Side-chain recognition between a nanobody and a WYL domain-containing protein

The target, from a WYL domain-containing protein of Crateriforma: MTERELKRMRSLLMKASDPDRYAARIQYIDADGKVTDRIISPIRMTTPTTVRALCLQREEVRQFRLASIRTIELVPAHEVTMGRESEW

The starting binder, a nanobody of 121 residues: QVQLQESGGGLVQPGGSLRLSCAASGRLSNVLVYSWFRQAPGKEREFVATADVIDDDEFYADSVQGRFTVSRDNAKNTVYLQMNSLKPEDTAVYYCAIKLLSRRRRFLYYWGQGTQVTVSS

The two are predicted to dock like this:
């Protein structure tokens, strides 16, 4: 990935880290090369190329490598299942 | 069940410095991250920085990298944002946020009420 692509992806992930406004929908390539669709709520960048995020479908926190994200787009928070302010 | 109280905002000249504080209280279990966001008039709230609770890693928005530093006092459940070389573009209400995992394994997040930072001549 180019530095420009990484910078754009980090910017989108950090916008999605505001759970009142956005989540991120990603296509993610797992270790077996399979493409999966995920809706994630980013928590923080753990390195410049990895992000720790809540996977909303699985309700678990995972680490995602940015190089394994095929596509990313912001999804308005109101279009996904999010809890109230004190609940996700 | 969690309260966040920001303090340290104020009026400062360009090039000046301020230190913001965010004190967390209440049912603090399995804190995942403290974050700073800001919202300027007429703009969407935007990410500023994160402070990790377990690792000492920090992450900053490009617009503040090299000028802002986040730190923590673990004993007091308090996170700080040191803002140096302030610019008029940094004028905003600054919000502290916390993300945590409750004892019932729910993912929860909370916002403070915000503290105003104004950078003006």

The site centred on target strands bearing hydrophobic I43, L54 and V61 beside basic R44. It was flanked by M14, an acidic loop from D18 to D20, and the C-terminal tail ending in W88. Numbering runs sequentially along each chain, without an antibody scheme. All structures and binding effects here came from computation, not measurement.

The first trial made L32I + T50S in the binder. L32, in CDR1, had packed against target I43, while T50, in CDR2, only grazed I43 and R44. The pair was predicted to make binding much worse. I32 merely brushed I43, L54 and V61, and S50 stayed marginal. Poorer hydrophobic packing may have been responsible, though neither substitution was tested alone.

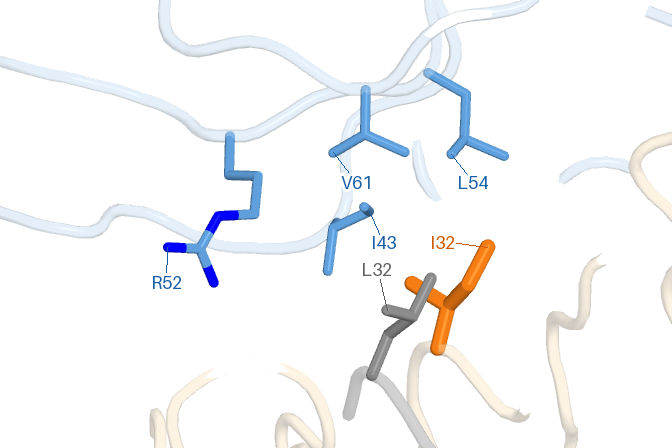
L32I near target I43, R52, L54 and V61, with the old side chain gray, the new one orange and target residues blue. Dashes in these pictures mark polar contacts in a single prediction; some don't hold up in repeat predictions, and the text doesn't count them.

The second trial made K99T in CDR3. The lysine had hydrogen-bonded to the backbone of target S17 and P42 and lain against P19, I43 and W88. Introduced into the running best, still the starting design, K99T greatly loosened predicted binding. No reliable pose emerged. Threonine was probably too short to reach the backbone carbonyls that suit a lysine's amino group.

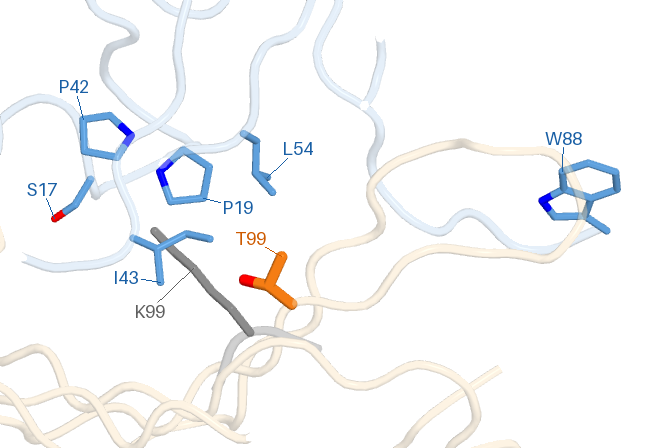
K99T with target S17, P19, P42, I43, L54 and W88.

The third trial made D52N in CDR2, where the aspartate had rested on target R44 and formed a salt bridge with it. The modelled interaction weakened sharply, and the binder could not be placed with confidence. Asparagine keeps nearly the same shape without the charge, which suggested that the ion pair mattered.

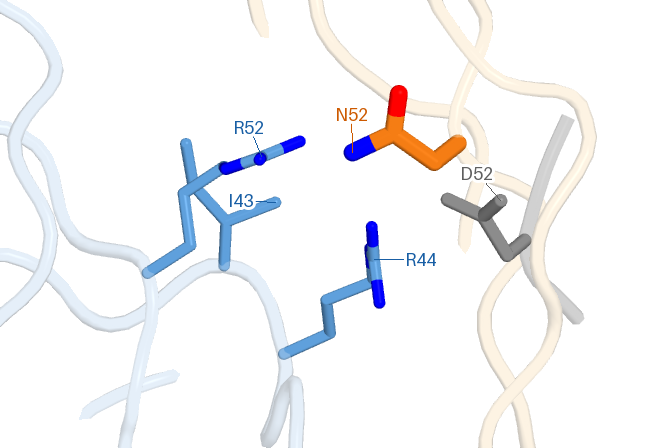
D52N with target I43, R44 and R52.

The fourth trial combined R106I + L108V in CDR3. R106 had formed a salt bridge with target E87, and L108 had packed against S86 and E87. The substitutions greatly reduced predicted affinity and left the pose uncertain. Removing the charge or introducing β-branched residues might have loosened the hold on the target's tail, but the effects could not be separated.

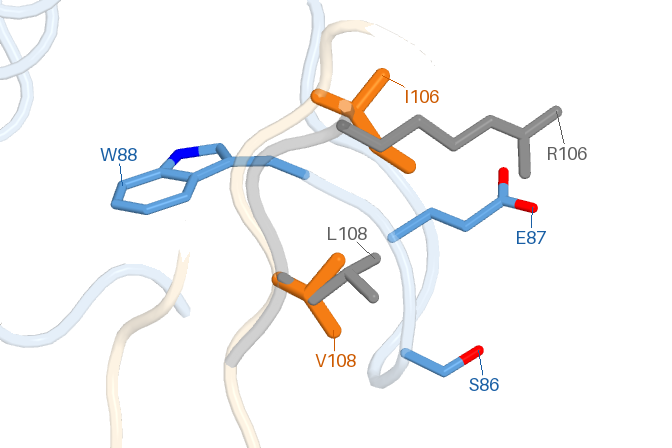
R106I + L108V laid onto the earlier design's pose, with target S86, E87 and W88.

The fifth trial returned to CDR3 with K99W + L108Y, replacing the lysine that bonded to target S17 and P42 and the leucine against S86 and E87. The variant was computed to bind far less strongly than the running best. It had no dependable pose. Tryptophan, like threonine, lacks lysine's flexible reach and charged tip, although the tyrosine could also have contributed.

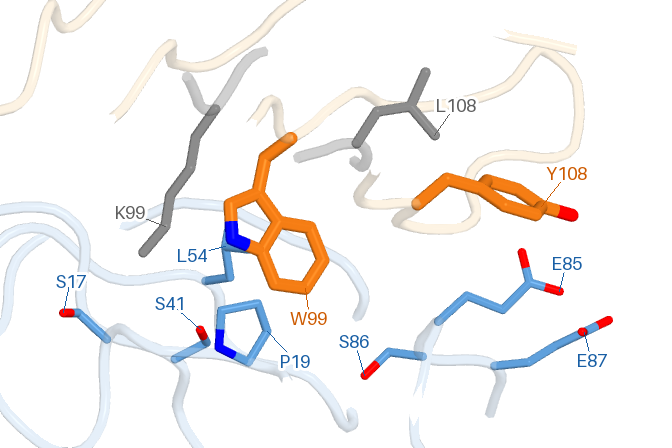
K99W + L108Y with target S17, P19, S41, L54 and E85 to E87.

The sixth trial made D52E, lengthening the binder's salt-bridge partner for target R44. This made predicted binding much worse, with no trustworthy pose. Since the charge was retained, this result and D52N together implied a need for a carboxylate at aspartate's particular reach.

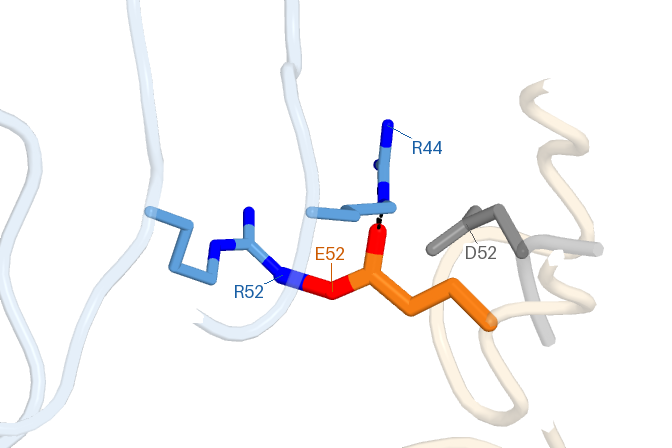
D52E with target R44 and R52.

The seventh trial made F107I in CDR3. The phenylalanine had packed against target L54, V61 and W88, and its backbone had hydrogen-bonded to that of W88. In the running best, the substitution greatly loosened modelled binding. The complex could not be modelled confidently. Hydrophobicity alone seemed insufficient, perhaps because a smaller, branched side chain could not cover the same surface as a flat ring.

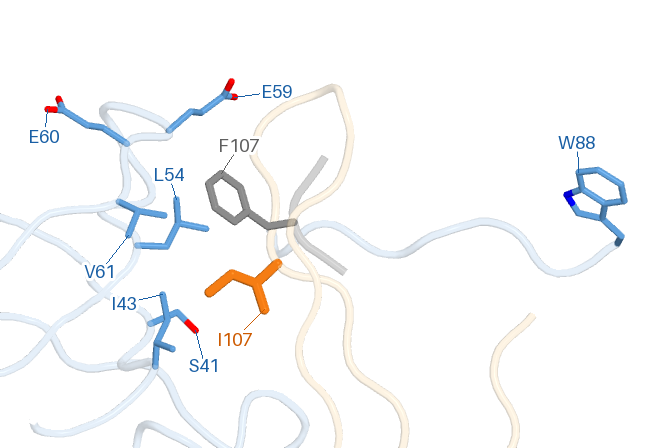
F107I with target S41, I43, L54, E59 to V61 and W88.

The eighth trial made L108Y by itself, at the binder leucine that touched target S86 and E87. The predicted interaction became much weaker. Y108 packed against E87 but no longer S86, and binder L32 lost its packing on I43, although binder D52 and D55 gained salt bridges to target R52. The bulky ring may have disturbed the fit, but the contacts gave no clear explanation.

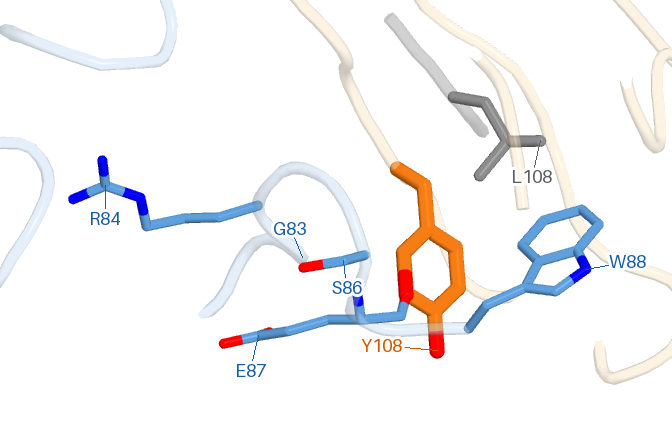
L108Y with target G83, R84 and S86 to W88.

The ninth trial paired F59V + L108T. Binder F59, in CDR2, had lain against target R10, M14 and M45, and L108 against S86 and E87. Expected affinity fell steeply, and no credible pose was found. Valine would cover less of the methionine patch, a plausible cause that could not be distinguished from the effect of T108.

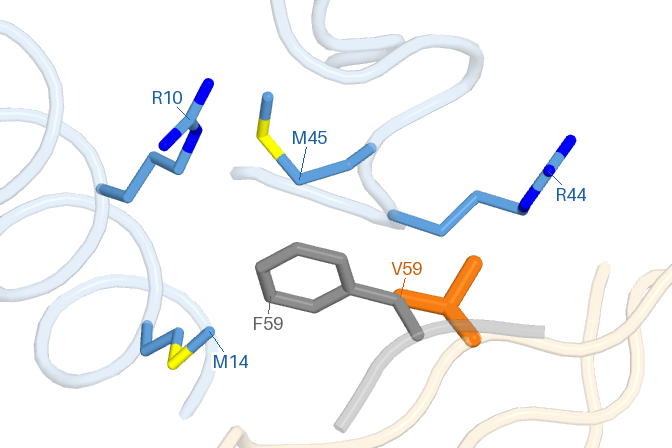
F59V with target R10, M14, R44 and M45.

The tenth trial paired D57H + Y110L. Binder D57, in CDR2, had scarcely reached target R44 and T46, while Y110, in CDR3, packed against S86. The variant was predicted to bind more strongly than the running best, and took its place. The pose shifted, with H57 packing against target R44 and L110 against E85. Binder F37 gained packing on target S17 and P19, and binder R45 on R21, while the salt bridge from binder R106 to E87 was among the contacts lost. The new seating may have fitted better overall, but neither substitution could be credited alone.

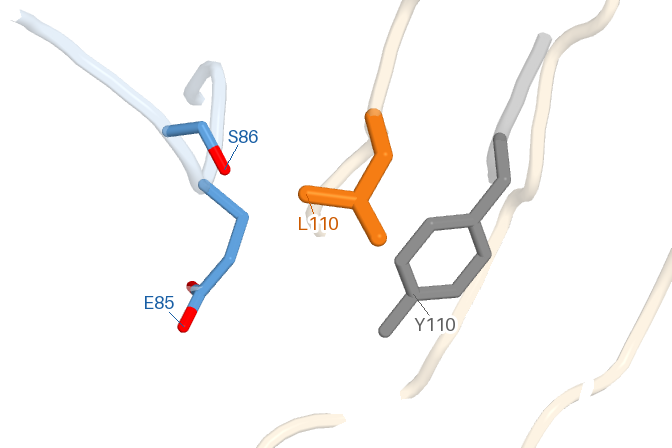
Y110L with target E85 and S86.

The eleventh trial made Y109F in CDR3. The tyrosine had packed against target P19, D20 and M82 to R84, hydrogen-bonded to D20, and made backbone hydrogen bonds with G83 and E85. The substitution improved predicted binding and was carried forward. F109 kept P19 but otherwise lay against S41, L54, L56 and T81. Binder T50 gained a hydrogen bond to the backbone of target I43, and the backbone of F107 gained one to target E59. Without its hydroxyl, the ring could apparently enter a more hydrophobic setting, repaying the lost hydrogen bonds.

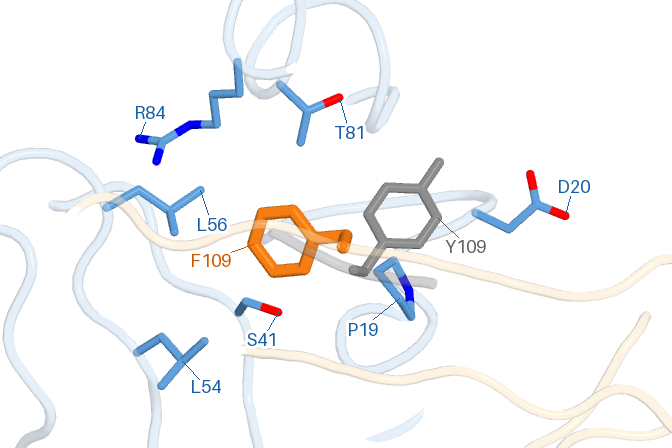
Y109F with target P19, D20, S41, L54, L56, T81 and R84.

The twelfth trial made F107N + F109Y. Binder F107 now packed against target L54, L56 and E59 to V61, with backbone hydrogen bonds to E59 and R84, beside F109 on the same leucines. Built into the running best, the pair greatly loosened computed binding. The pose shifted, N107 made no lasting contact, and Y109 returned to its hydrogen bond with target D20. Both rings had left the leucine patch, which probably explained the loss.

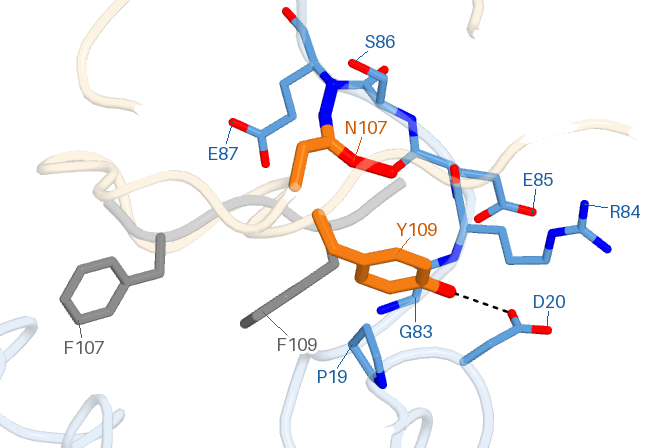
F109Y + F107N with target P19, D20 and G83 to E87.

The thirteenth trial made F107N alone, replacing the ring that spanned target L54, L56 and E59 to V61. This greatly weakened the predicted interaction even with F109 present. N107 retained only packing on L54, and binder T50 and D52 lost their contacts with target I43. As with isoleucine, the broad aromatic surface appeared to be what was missing.

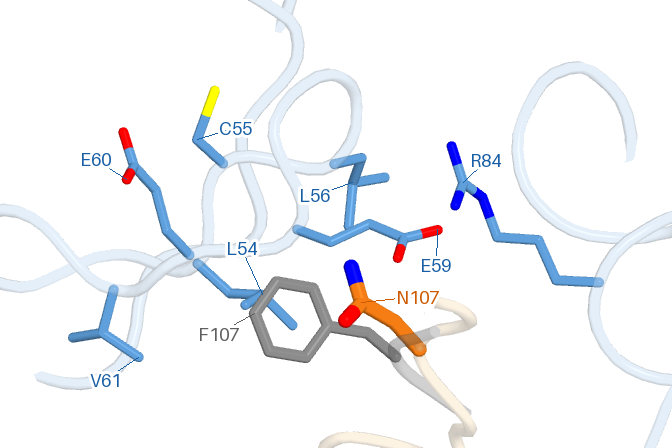
F107N with target L54 to L56, E59 to V61 and R84.

The fourteenth trial combined D52N + D55Y in CDR2. Both aspartates had formed salt bridges with target R44 and R52; D52 also packed on I43 and R44, and D55 on R52. The substitutions sharply reduced modelled affinity, leaving no reliable pose. Neutralizing the arginines' partners was the likely cause. D52N alone had been damaging in the starting design, so the share of D55Y remained unknown.

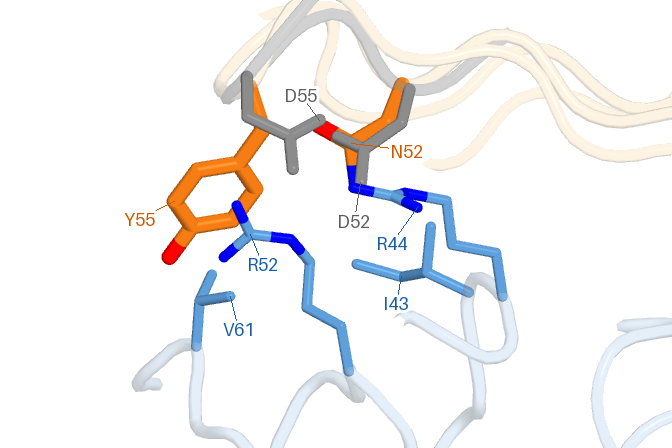
D55Y + D52N laid onto the earlier design's pose, with target I43, R44, R52 and V61.

The fifteenth trial made T50V + F107Y. Binder T50 had packed on target I43 and hydrogen-bonded to its backbone, while F107 covered L54, L56 and E59 to V61. The variant was expected to bind much less strongly than the running best. V50, lacking a hydroxyl, only skimmed I43 and R44. Y107 kept the leucines and hydrogen-bonded to the backbone of target E59 and E60, but no longer packed on E59 to V61. Either the lost threonine bond or the altered ring packing could have been responsible.

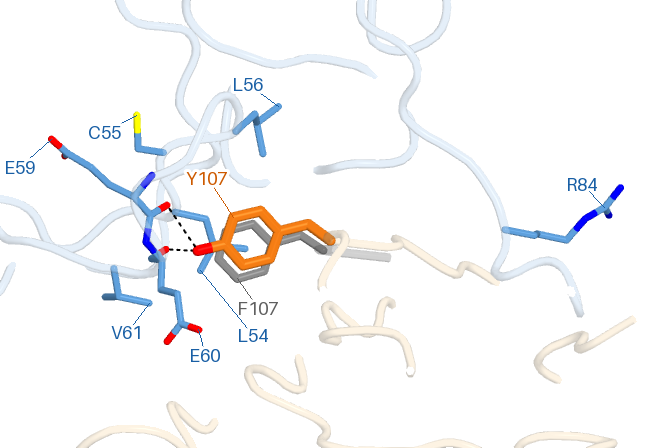
F107Y with target L54 to L56, E59 to V61 and R84.

The sixteenth trial made L108S, where the binder's leucine now lay against target R84, E87 and W88. Predicted binding was about the same, and the running best was retained. S108 hydrogen-bonded to the backbone of R84 and E87 and still packed on E87 and W88. Binder S29 and S102 also gained hydrogen bonds to W88 and E87, respectively. These polar contacts apparently offset the smaller hydrophobic surface.

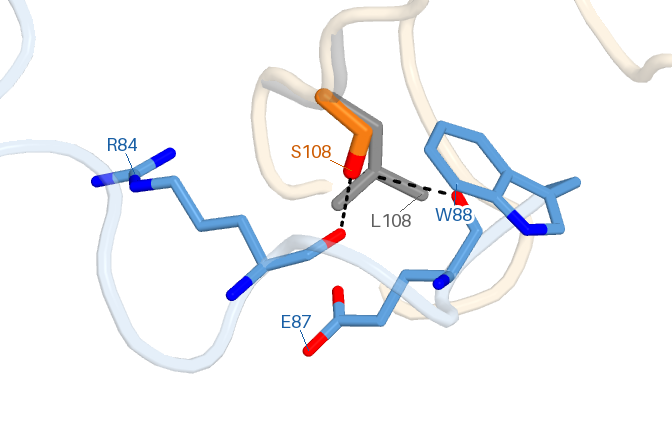
L108S with target R84, E87 and W88.

The best design overall carried D57H + Y109F + Y110L. It was predicted to bind far better than the starting design, with a confidently modelled interface.

Its sequence: QVQLQESGGGLVQPGGSLRLSCAASGRLSNVLVYSWFRQAPGKEREFVATADVIDDHEFYADSVQGRFTVSRDNAKNTVYLQMNSLKPEDTAVYYCAIKLLSRRRRFLFLWGQGTQVTVSS

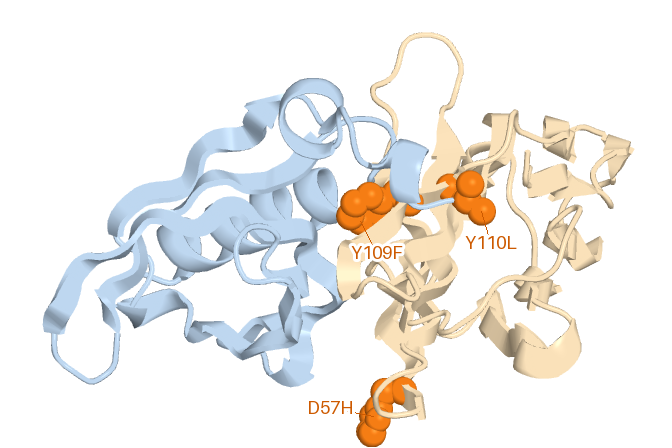
The whole final complex, with the target pale blue, the binder pale orange and side chains that differ from the start as orange spheres.

Against this target, the predictions favored phenylalanines at binder positions 107 and 109 over target L54 and L56, lysine at 99 reaching the backbone of target S17 and P42, and aspartate at 52 facing target R44 and R52. With less certainty, because they changed only in pairs, they favored binder H57 together with L110, an acid at 55, threonine at 50 against target I43, and phenylalanine at 59 on target M14 and M45. Binder position 108 accepted leucine or, in the final pose, serine, whereas tyrosine fared poorly in the starting design. The predictions argued against shortening K99, neutralizing or lengthening D52, removing the ring at 107, or restoring the hydroxyl at 109.